Substitutions in a minibinder against a Pseudobacteroides SGNH esterase domain protein

The target was an SGNH hydrolase-type esterase domain-containing protein from Pseudobacteroides, possibly a single domain of it. Its site spanned helices and loops rich in charged and polar side chains.

Target sequence: MTKQDINDSIQRVDEHHIERHEHFLNFKINNKIDLLFIGDSITRRWLEVPHLWEAYFSKYNSANFGVGADTIQNLKWRILNGELDDIQPKVVVVLIGTNNLAHYSAEEVFQGIEGILDIFKEKLPNSKIILMGLLPRDPDEECSDYISKVTDVNKKLHKLSKERNLIFLDIGKEFIIENNKVNRSLMEDGLHLIEPGYVIWGDIIGPIIRDNF

Starting minibinder, 93 residues: SRRARRERRLREARRLLRELFGGDPSSPRAQRFLRQLDRAAEKNPAALVRALRRIRRGGRRYNPDNLDAFQDDVLDFLEIVVTPARFNDLFRP

This is the structural model for those sequences.
């Protein structure tokens, strides 16, 4: 089977995607959004540490538009299909692409993220964008070296962020311990952050968000 | 035979689902998701077994009170196992 083009807009048909998408469309009608986090499960799982979200971000009119398992193409579909319509966040934090790493080259992942940023520029022209670098992850059955690919993507994203006057934030160094392995005390399954990992992220990004509000 | 192997994997996927989601699935959301996973298992039982075994290794328990975590974990590992190109095929009617 031919893999999907990184630039495709692809709607998911599972109940999680449907429910989250409908929730976001309703949420933005009923709530002002000044701080938006958007991405995949790593973004969504701030909901599993609500005390940290409250401590760091509830002083803003904040929203979490994370969806589990989302690829770049899935996020592209969501932002082309209403999730960014008629909102004017002051700050947007985007983290997307890890779910593409196993089957796409670093260049393809970079191009997909660039496409997301193109849509942000069109739909959110007055927002400050904080572009997160992809986080490291341990090998799995599908890929033996995610960290090398993450490094390549993040170099391209950093360069792009300078060209586009975006804030680039790469916290990956905090999560690597040795021999190209992640710190499982911060990323229990080698991919997803647990509470201590979110403390690191919140402590680093908190001042950046404040200074760019 | 291929049919016999498929049936063994389907039984295993269903056993793992019951093992991992040990609470009473009284919630309509939980029931819908579990039915969706059973249909996905019928389409590709090997993929479900692989994803669920990875989840079991993590030791996390699931019930209606943490359904979102269960959805995330299952869907994240399924996407890895089947590739993005095949992910929707598991969930189409």
């Amino acid at each position: 089977m031919t893999k999907q083009d990184i630039n495709d807009s692809i709607q998911r048909v599972d109940e999680h995607h449907i429910e989250r998408h409908e929730h976001f469309l309703n949420f933005k009608i009923n709530n002002k959004i000044d701080l938006l986090f958007i991405g995949d499960s790593i973004t969504r799982r701030w909901l599993e540490v609500p005390h940290l979200w409250e401590a760091y971000f509830s002083k803003y009119n904040s929203a979490n538009f994370g969806v589990g398992a989302d690829t770049i193409q899935n996020l592209k579909w969501r932002i082309l299909n209403g999730e960014l319509d008629d909102i004017q966040p002051k700050v947007v934090v985007v983290l997307i692409g890890t779910n593409n790493l196993a089957h796409y080259s670093a260049e393809e992942v970079f191009q997909g993220i660039e496409g997301i940023l193109d849509i942000f520029k069109e739909k959110l022209p007055n927002s400050k964008i904080i572009l997160m670098g992809l986080l490291p992850r341990d090998p799995d059955e599908e890929c033996s070296d995610y960290i090398s690919k993450v490094t390549d993507v993040n170099k391209k994203l950093h360069k792009l962020s300078k060209e586009r006057n975006l804030i680039f934030l790469d916290i990956g160094k905090e999560f690597i311990i040795e021999n190209n392995k992640v710190n499982r005390s911060l990323m229990e399954d080698g991919l997803h952050l647990i509470e201590p990992g979110y403390v690191i992220w919140g402590d680093i990004i908190g001042p950046i968000i404040r200074d760019n509000f | 035979s291929r049919r016999a192997r498929r049936e063994r994997r389907l039984r295993e996927a269903r056993r793992l689902l019951r093992e991992l989601f040990g609470g009473d699935p009284s919630s309509p959301r939980a029931q819908r998701f579990l039915r969706q996973l059973d249909r996905a298992a019928e389409k590709n039982p090997a993929a479900l077994v692989r994803a669920l075994r990875r989840i079991r290794r993590g030791g996390r328990r699931y019930n209606p009170d943490n359904l979102d975590a269960f959805q995330d974990d299952v869907l994240d590992f399924l996407e890895i196992v089947v590739t993005p190109a095949r992910f929707n095929d598991l969930f189409r009617p």

All structures and binding outcomes were computed predictions, not measurements. Each trial altered the best design so far, and substitutions were carried forward only where stated. Position numbers refer to the binder.

1. The substitutions were P to D at position 84 and R to P at position 92. In helix 5, binder P84 had rested against target T71 and H103, while binder loop residue R92 had grazed target V13. With both changes, predicted affinity fell sharply. No reliable binding arrangement emerged. Losing the proline's packing may have contributed, but neither substitution was tested alone.

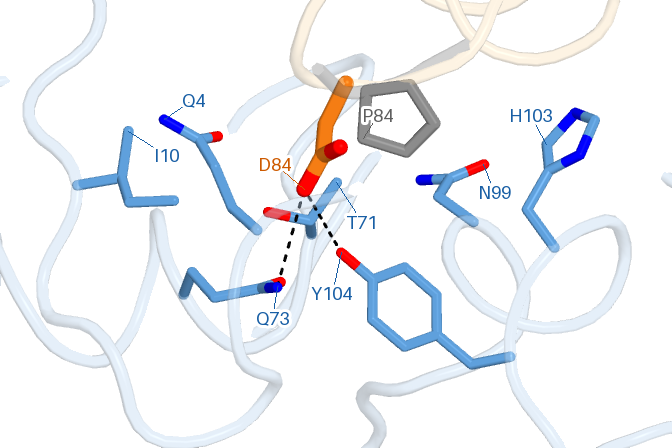
P to D at position 84 near target T71 and H103, with the old side chain gray, the new one orange and target residues blue. These views use one predicted model apiece and draw its polar contacts as dashes; the text follows the consensus of the predictions, so the two can differ.

2. D to N at position 73 replaced a helix 4 residue that had formed a salt bridge with target R45. With asparagine introduced, predicted affinity held about steady. The amide only brushed R45, while binder R60 gained a salt bridge with target E188, which may have offset the loss.

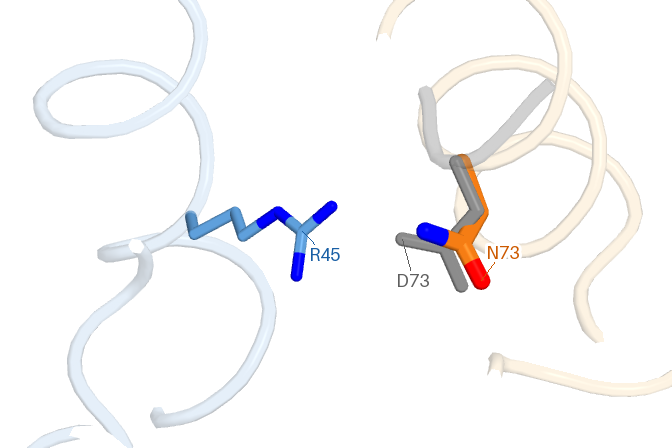
D to N at position 73, beside target R45.

3. F to I at position 91 replaced a helix 5 ring that had lain against target V13 and D14. The substitution greatly weakened predicted binding. The binder could not be placed with confidence, suggesting that a shorter, branched side chain could not cover this target loop as the flat ring had.

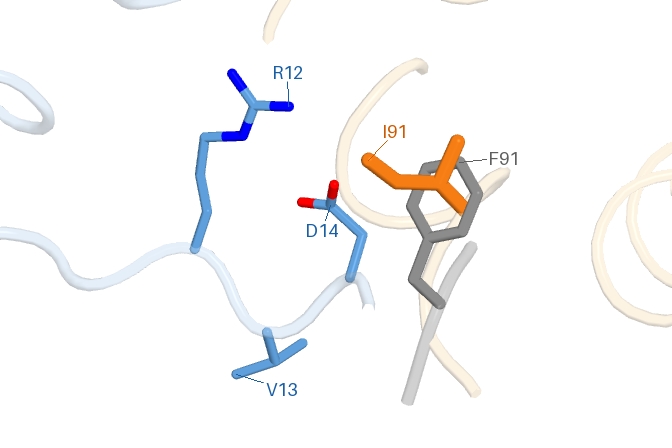
F to I at position 91, near target R12, V13 and D14.

4. D to F at position 72 replaced a helix 4 aspartate that had formed salt bridges with target R44 and R45, close to the like-charged target E48. When phenylalanine was put into the binder, predicted affinity fell steeply. No dependable complex was obtained, probably because a bulky, uncharged ring could not pair with the arginines.

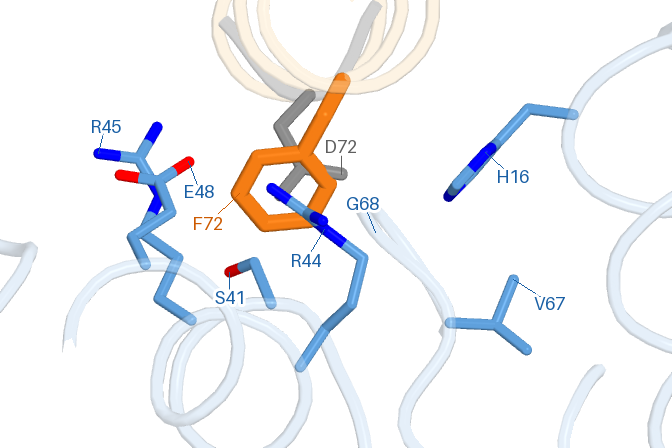
D to F at position 72, near target R44, R45 and E48.

5. D to L at position 72 replaced the same partner of target R44 and R45. This substitution weakened predicted affinity, and the binder's placement was again uncertain. Leucine cost less than phenylalanine, perhaps because it is smaller, but both results suggested that the arginines needed a negative charge opposite them.

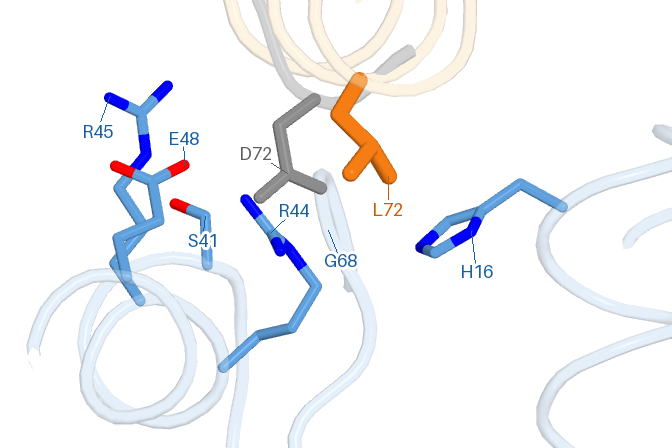
D to L at position 72, near target S41, R44 and R45.

6. D to N at position 68 changed a helix 4 residue in marginal contact with target R44. With asparagine, predicted affinity fell sharply. Modelling gave no convincing complex. So faint a contact did not explain the loss, although longer-range attraction to the arginine may have mattered.

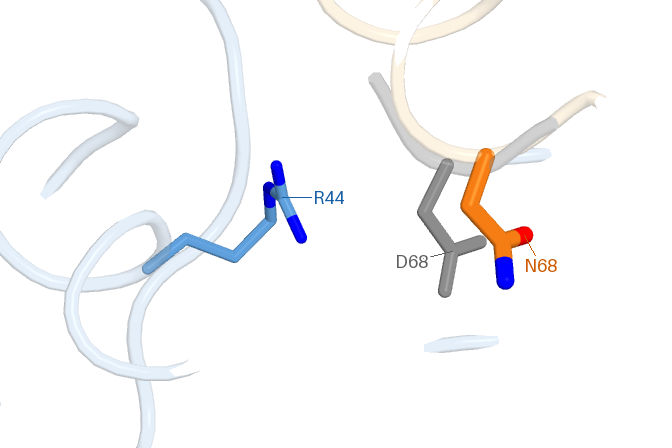
D to N at position 68, laid onto the earlier design's pose beside target R44.

7. N to D at position 88 altered a helix 5 residue that had hydrogen-bonded to the backbone of target Q11 and V13 and leaned on V13. With aspartate introduced, predicted affinity dropped greatly, and no reliable arrangement remained. Asparagine can donate hydrogen bonds to backbone carbonyls whereas aspartate cannot, a likely reason for the loss.

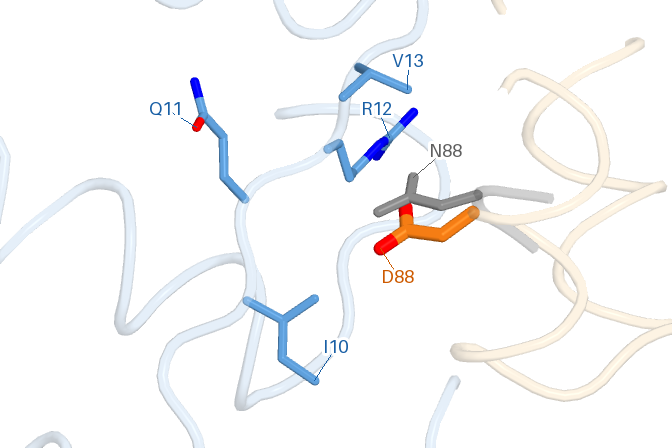
N to D at position 88, near target Q11 and V13.

8. L to Y at position 75 replaced a helix 4 residue that had sat against target H16. The substitution severely weakened predicted binding. The binder had no well-defined placement, possibly because the longer, rigid tyrosine did not fit the space leucine had filled.

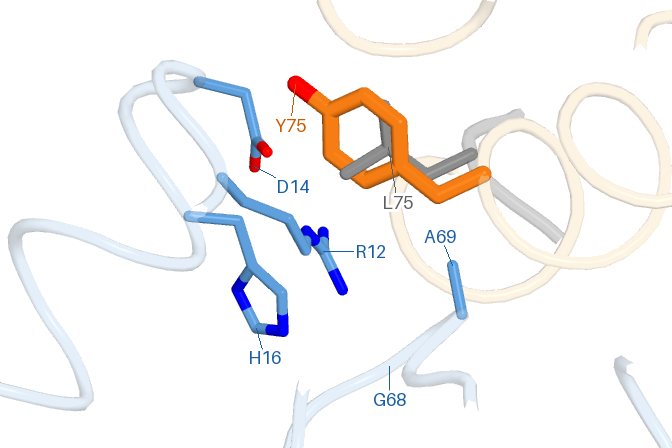
L to Y at position 75, near target D14, H16 and A69.

9. This trial combined A to D at position 69 with R to D at position 86. Binder A69, in helix 4, had skimmed target R44 and E48, and binder R86, in helix 5, had lain against target M1. When both aspartates were put in, predicted affinity fell steeply. No trustworthy complex resulted. Repulsion from target E48 and lost packing on M1 were both plausible, but could not be separated.

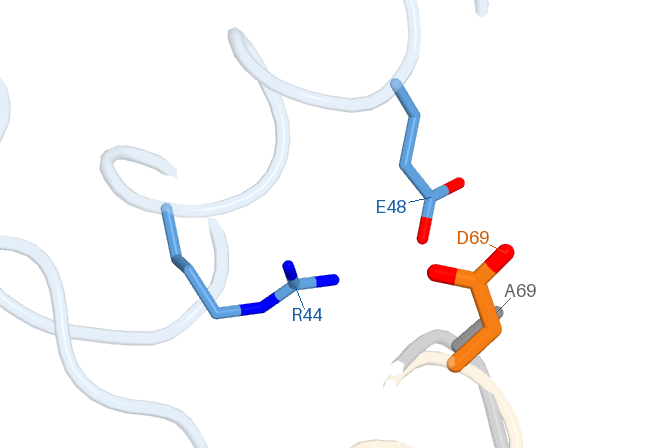
A to D at position 69, laid onto the earlier design's pose near target R44 and E48.

10. T to S at position 83 removed a methyl group from a loop residue that had rested on target H103. This substitution improved predicted affinity and was carried forward. Serine still rested on H103, so the contacts did not explain the gain. The smaller side chain may have let the loop before helix 5 settle more easily.

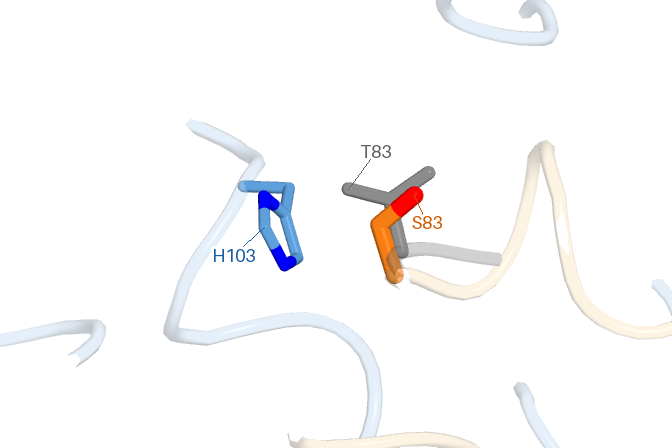
T to S at position 83, beside target H103.

11. Q to R at position 36 replaced a helix 2 glutamine that had fitted against target D14 and E15 and hydrogen-bonded to the E15 backbone. With arginine, predicted affinity fell sharply. The binder could not be positioned reliably despite the acidic neighbors, suggesting that the amide's fit mattered more than charge attraction.

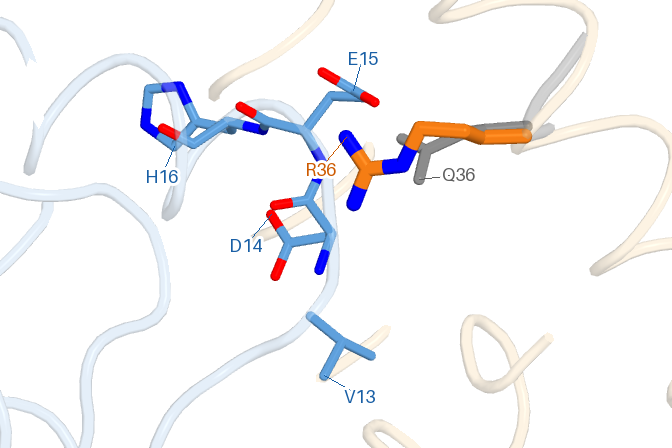
Q to R at position 36, laid onto the earlier design's pose near target D14 and E15.

12. R to F at position 32 replaced a helix 2 residue that had formed salt bridges with target E15 and E19. With phenylalanine introduced, predicted affinity fell. The ring lay against E15, but the salt bridges were gone and binder Q36 lost its packing on that glutamate. Nonpolar contact was apparently a poor exchange for charge pairing at this acidic patch.

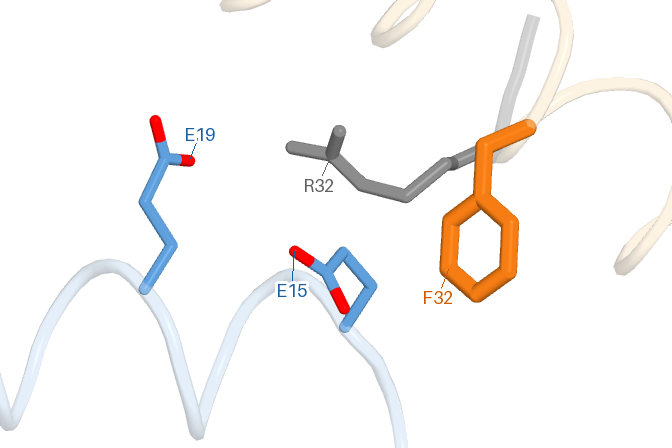
R to F at position 32, near target E15 and E19.

13. The substitutions were E to D at position 79 and R to Y at position 92. Binder E79, in helix 4, had packed against target A69, and binder R92 had grazed target V13. The pair greatly weakened predicted binding. Yet aspartate kept the A69 contact, tyrosine settled on V13, and binder F87 gained packing on target A69. These contacts did not account for the loss, and neither substitution could be singled out.

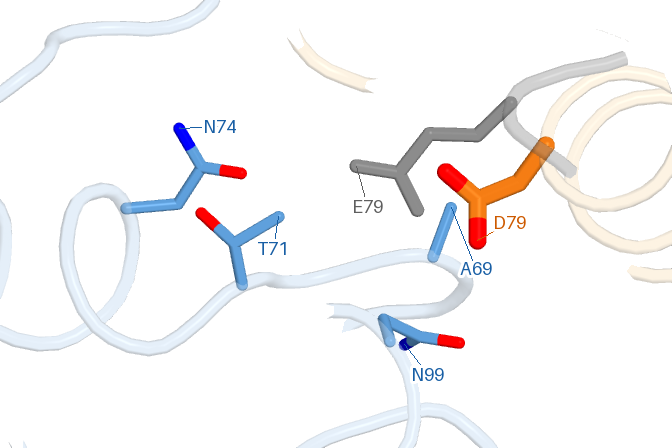
E to D at position 79, near target A69, T71, N74 and N99.

14. D to T at position 76 changed a helix 4 residue that had hydrogen-bonded to target S41, H192 and the A69 backbone, packed against H192 and formed a salt bridge with target R45. When threonine was put into the binder, predicted affinity rose, and the substitution was kept. Threonine retained only the H192 packing. The backbone of binder I80 gained a hydrogen bond to target H103, while binder D73 came near the like-charged target D189. Stripping water from a carboxylate is costly, and the aspartate's polar contacts may not have repaid that cost.

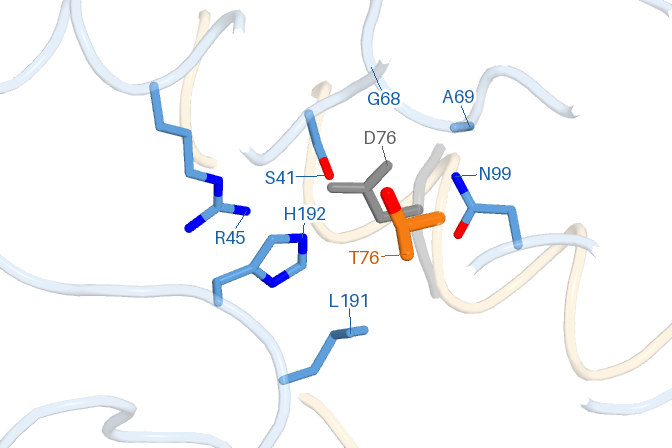
D to T at position 76, near target S41, R45, A69 and H192.

15. This trial paired Q to T at position 71 with T to Q at position 76, both in helix 4. Binder Q71 had packed against and hydrogen-bonded to target H16, and binder T76 had rested on target H192. Together, the substitutions weakened predicted affinity. Binder T71 touched H16 without the hydrogen bond, while binder Q76 bonded to target N99 and lay against target L191 and H192. Helix 2 gained contacts, but binder R54 lost its salt bridge with target D140. The lost bonds or the added bulk at position 76 could have been responsible.

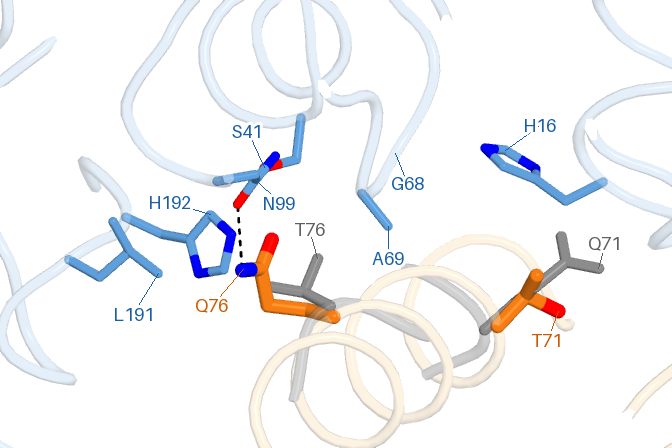
Q to T at position 71 and T to Q at position 76, near target H16, N99, L191 and H192.

16. The substitutions were V to H at position 81, in helix 4, and R to K at position 92. The old residues had only brushed target E142 and V13, respectively. With both changes, predicted affinity rose, and both were carried forward. Histidine packed against target E141, while lysine stayed at the fringe of V13. Helix 2 gained contacts with target V13, E15 and E19, although salt bridges to target D140 and E142 and the packing of binder S83 on target H103 were lost. Histidine may have suited the acidic loop better than valine, but its contribution was not isolated.

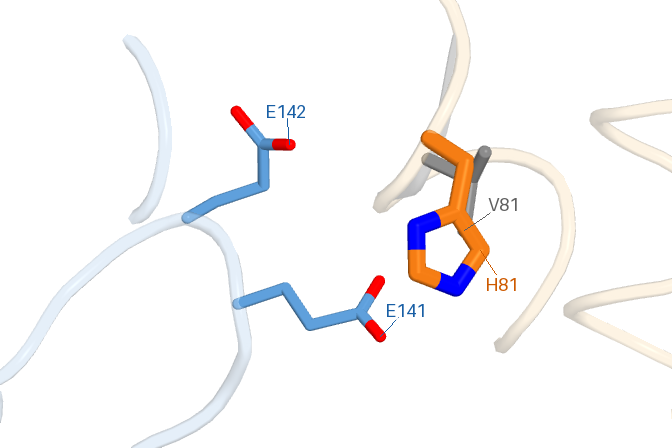
V to H at position 81, near target E141 and E142.

17. Helix 2 received F to M at position 33 and Q to S at position 36. Binder F33 had skimmed target E15, while binder Q36 had bonded to the backbone of target V13 and E15 and packed against target D14 and E15. With the pair introduced, predicted affinity fell steeply. Methionine made no consistent contact, serine scarcely reached E15, and binder Q71 lost a hydrogen bond to target E19, although helix 5 gained contacts. Serine was probably too short for the backbone bonds, but methionine may also have contributed.

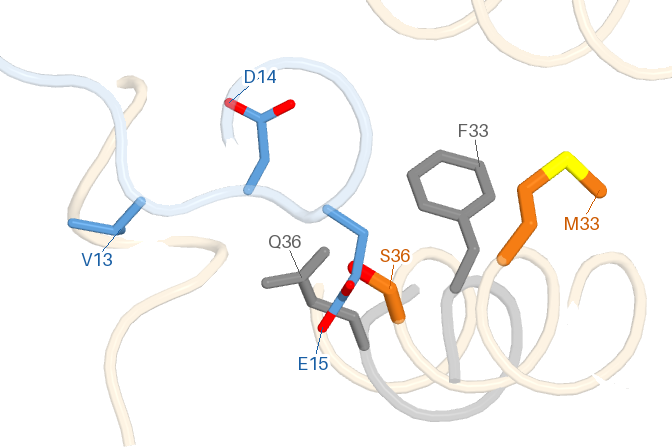
F to M at position 33 and Q to S at position 36, near target V13, D14 and E15.

18. Q to F at position 36 replaced the same glutamine and its contacts with target V13, D14 and E15. The substitution greatly weakened predicted binding. Phenylalanine found no lasting contact, binder R29 lost packing on target E19, and binder Q71 lost its hydrogen bond to target H16, while helix 5 again gained contacts. Alongside the arginine and serine results, this suggested a need for glutamine's particular reach and hydrogen bonding.

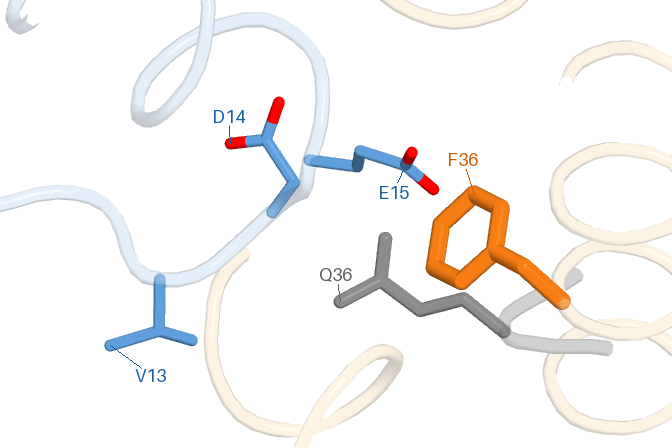
Q to F at position 36, near target V13, D14 and E15.

The best design overall came from trial 16 and was predicted to bind far better than the start, with a confidently modelled interface. It carried D to T at position 76, V to H at position 81, T to S at position 83 and R to K at position 92.

Final sequence: SRRARRERRLREARRLLRELFGGDPSSPRAQRFLRQLDRAAEKNPAALVRALRRIRRGGRRYNPDNLDAFQDDVLTFLEIHVSPARFNDLFKP

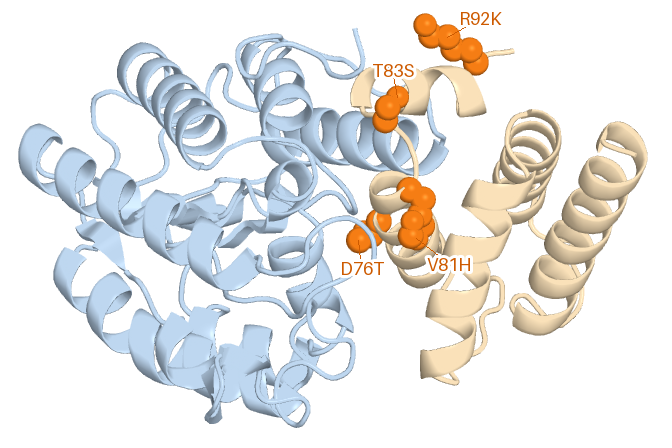
The final complex, with the target pale blue, the binder pale orange and side chains that differ from the start as orange spheres.

The predictions favored a binder that held the backbone of target Q11 to E15 with amides, glutamine at position 36 and asparagine at 88. Nearby, they favored leucine at 75 against target H16 and phenylalanine at 91 against target D14. The preferred charges were arginine at 32 facing target E15 and E19, aspartate at 72 facing target R44 and R45, and, for less clear reasons, aspartate at 68. The charge at 73 appeared dispensable. Small hydroxyl side chains were favored at 76 and 83, while histidine at 81, lysine at 92 and proline at 84 had support only from paired substitutions. The predictions argued against hydrophobic replacements at 32 and 72, a larger ring at 75, and trading the backbone-binding amides for charged side chains.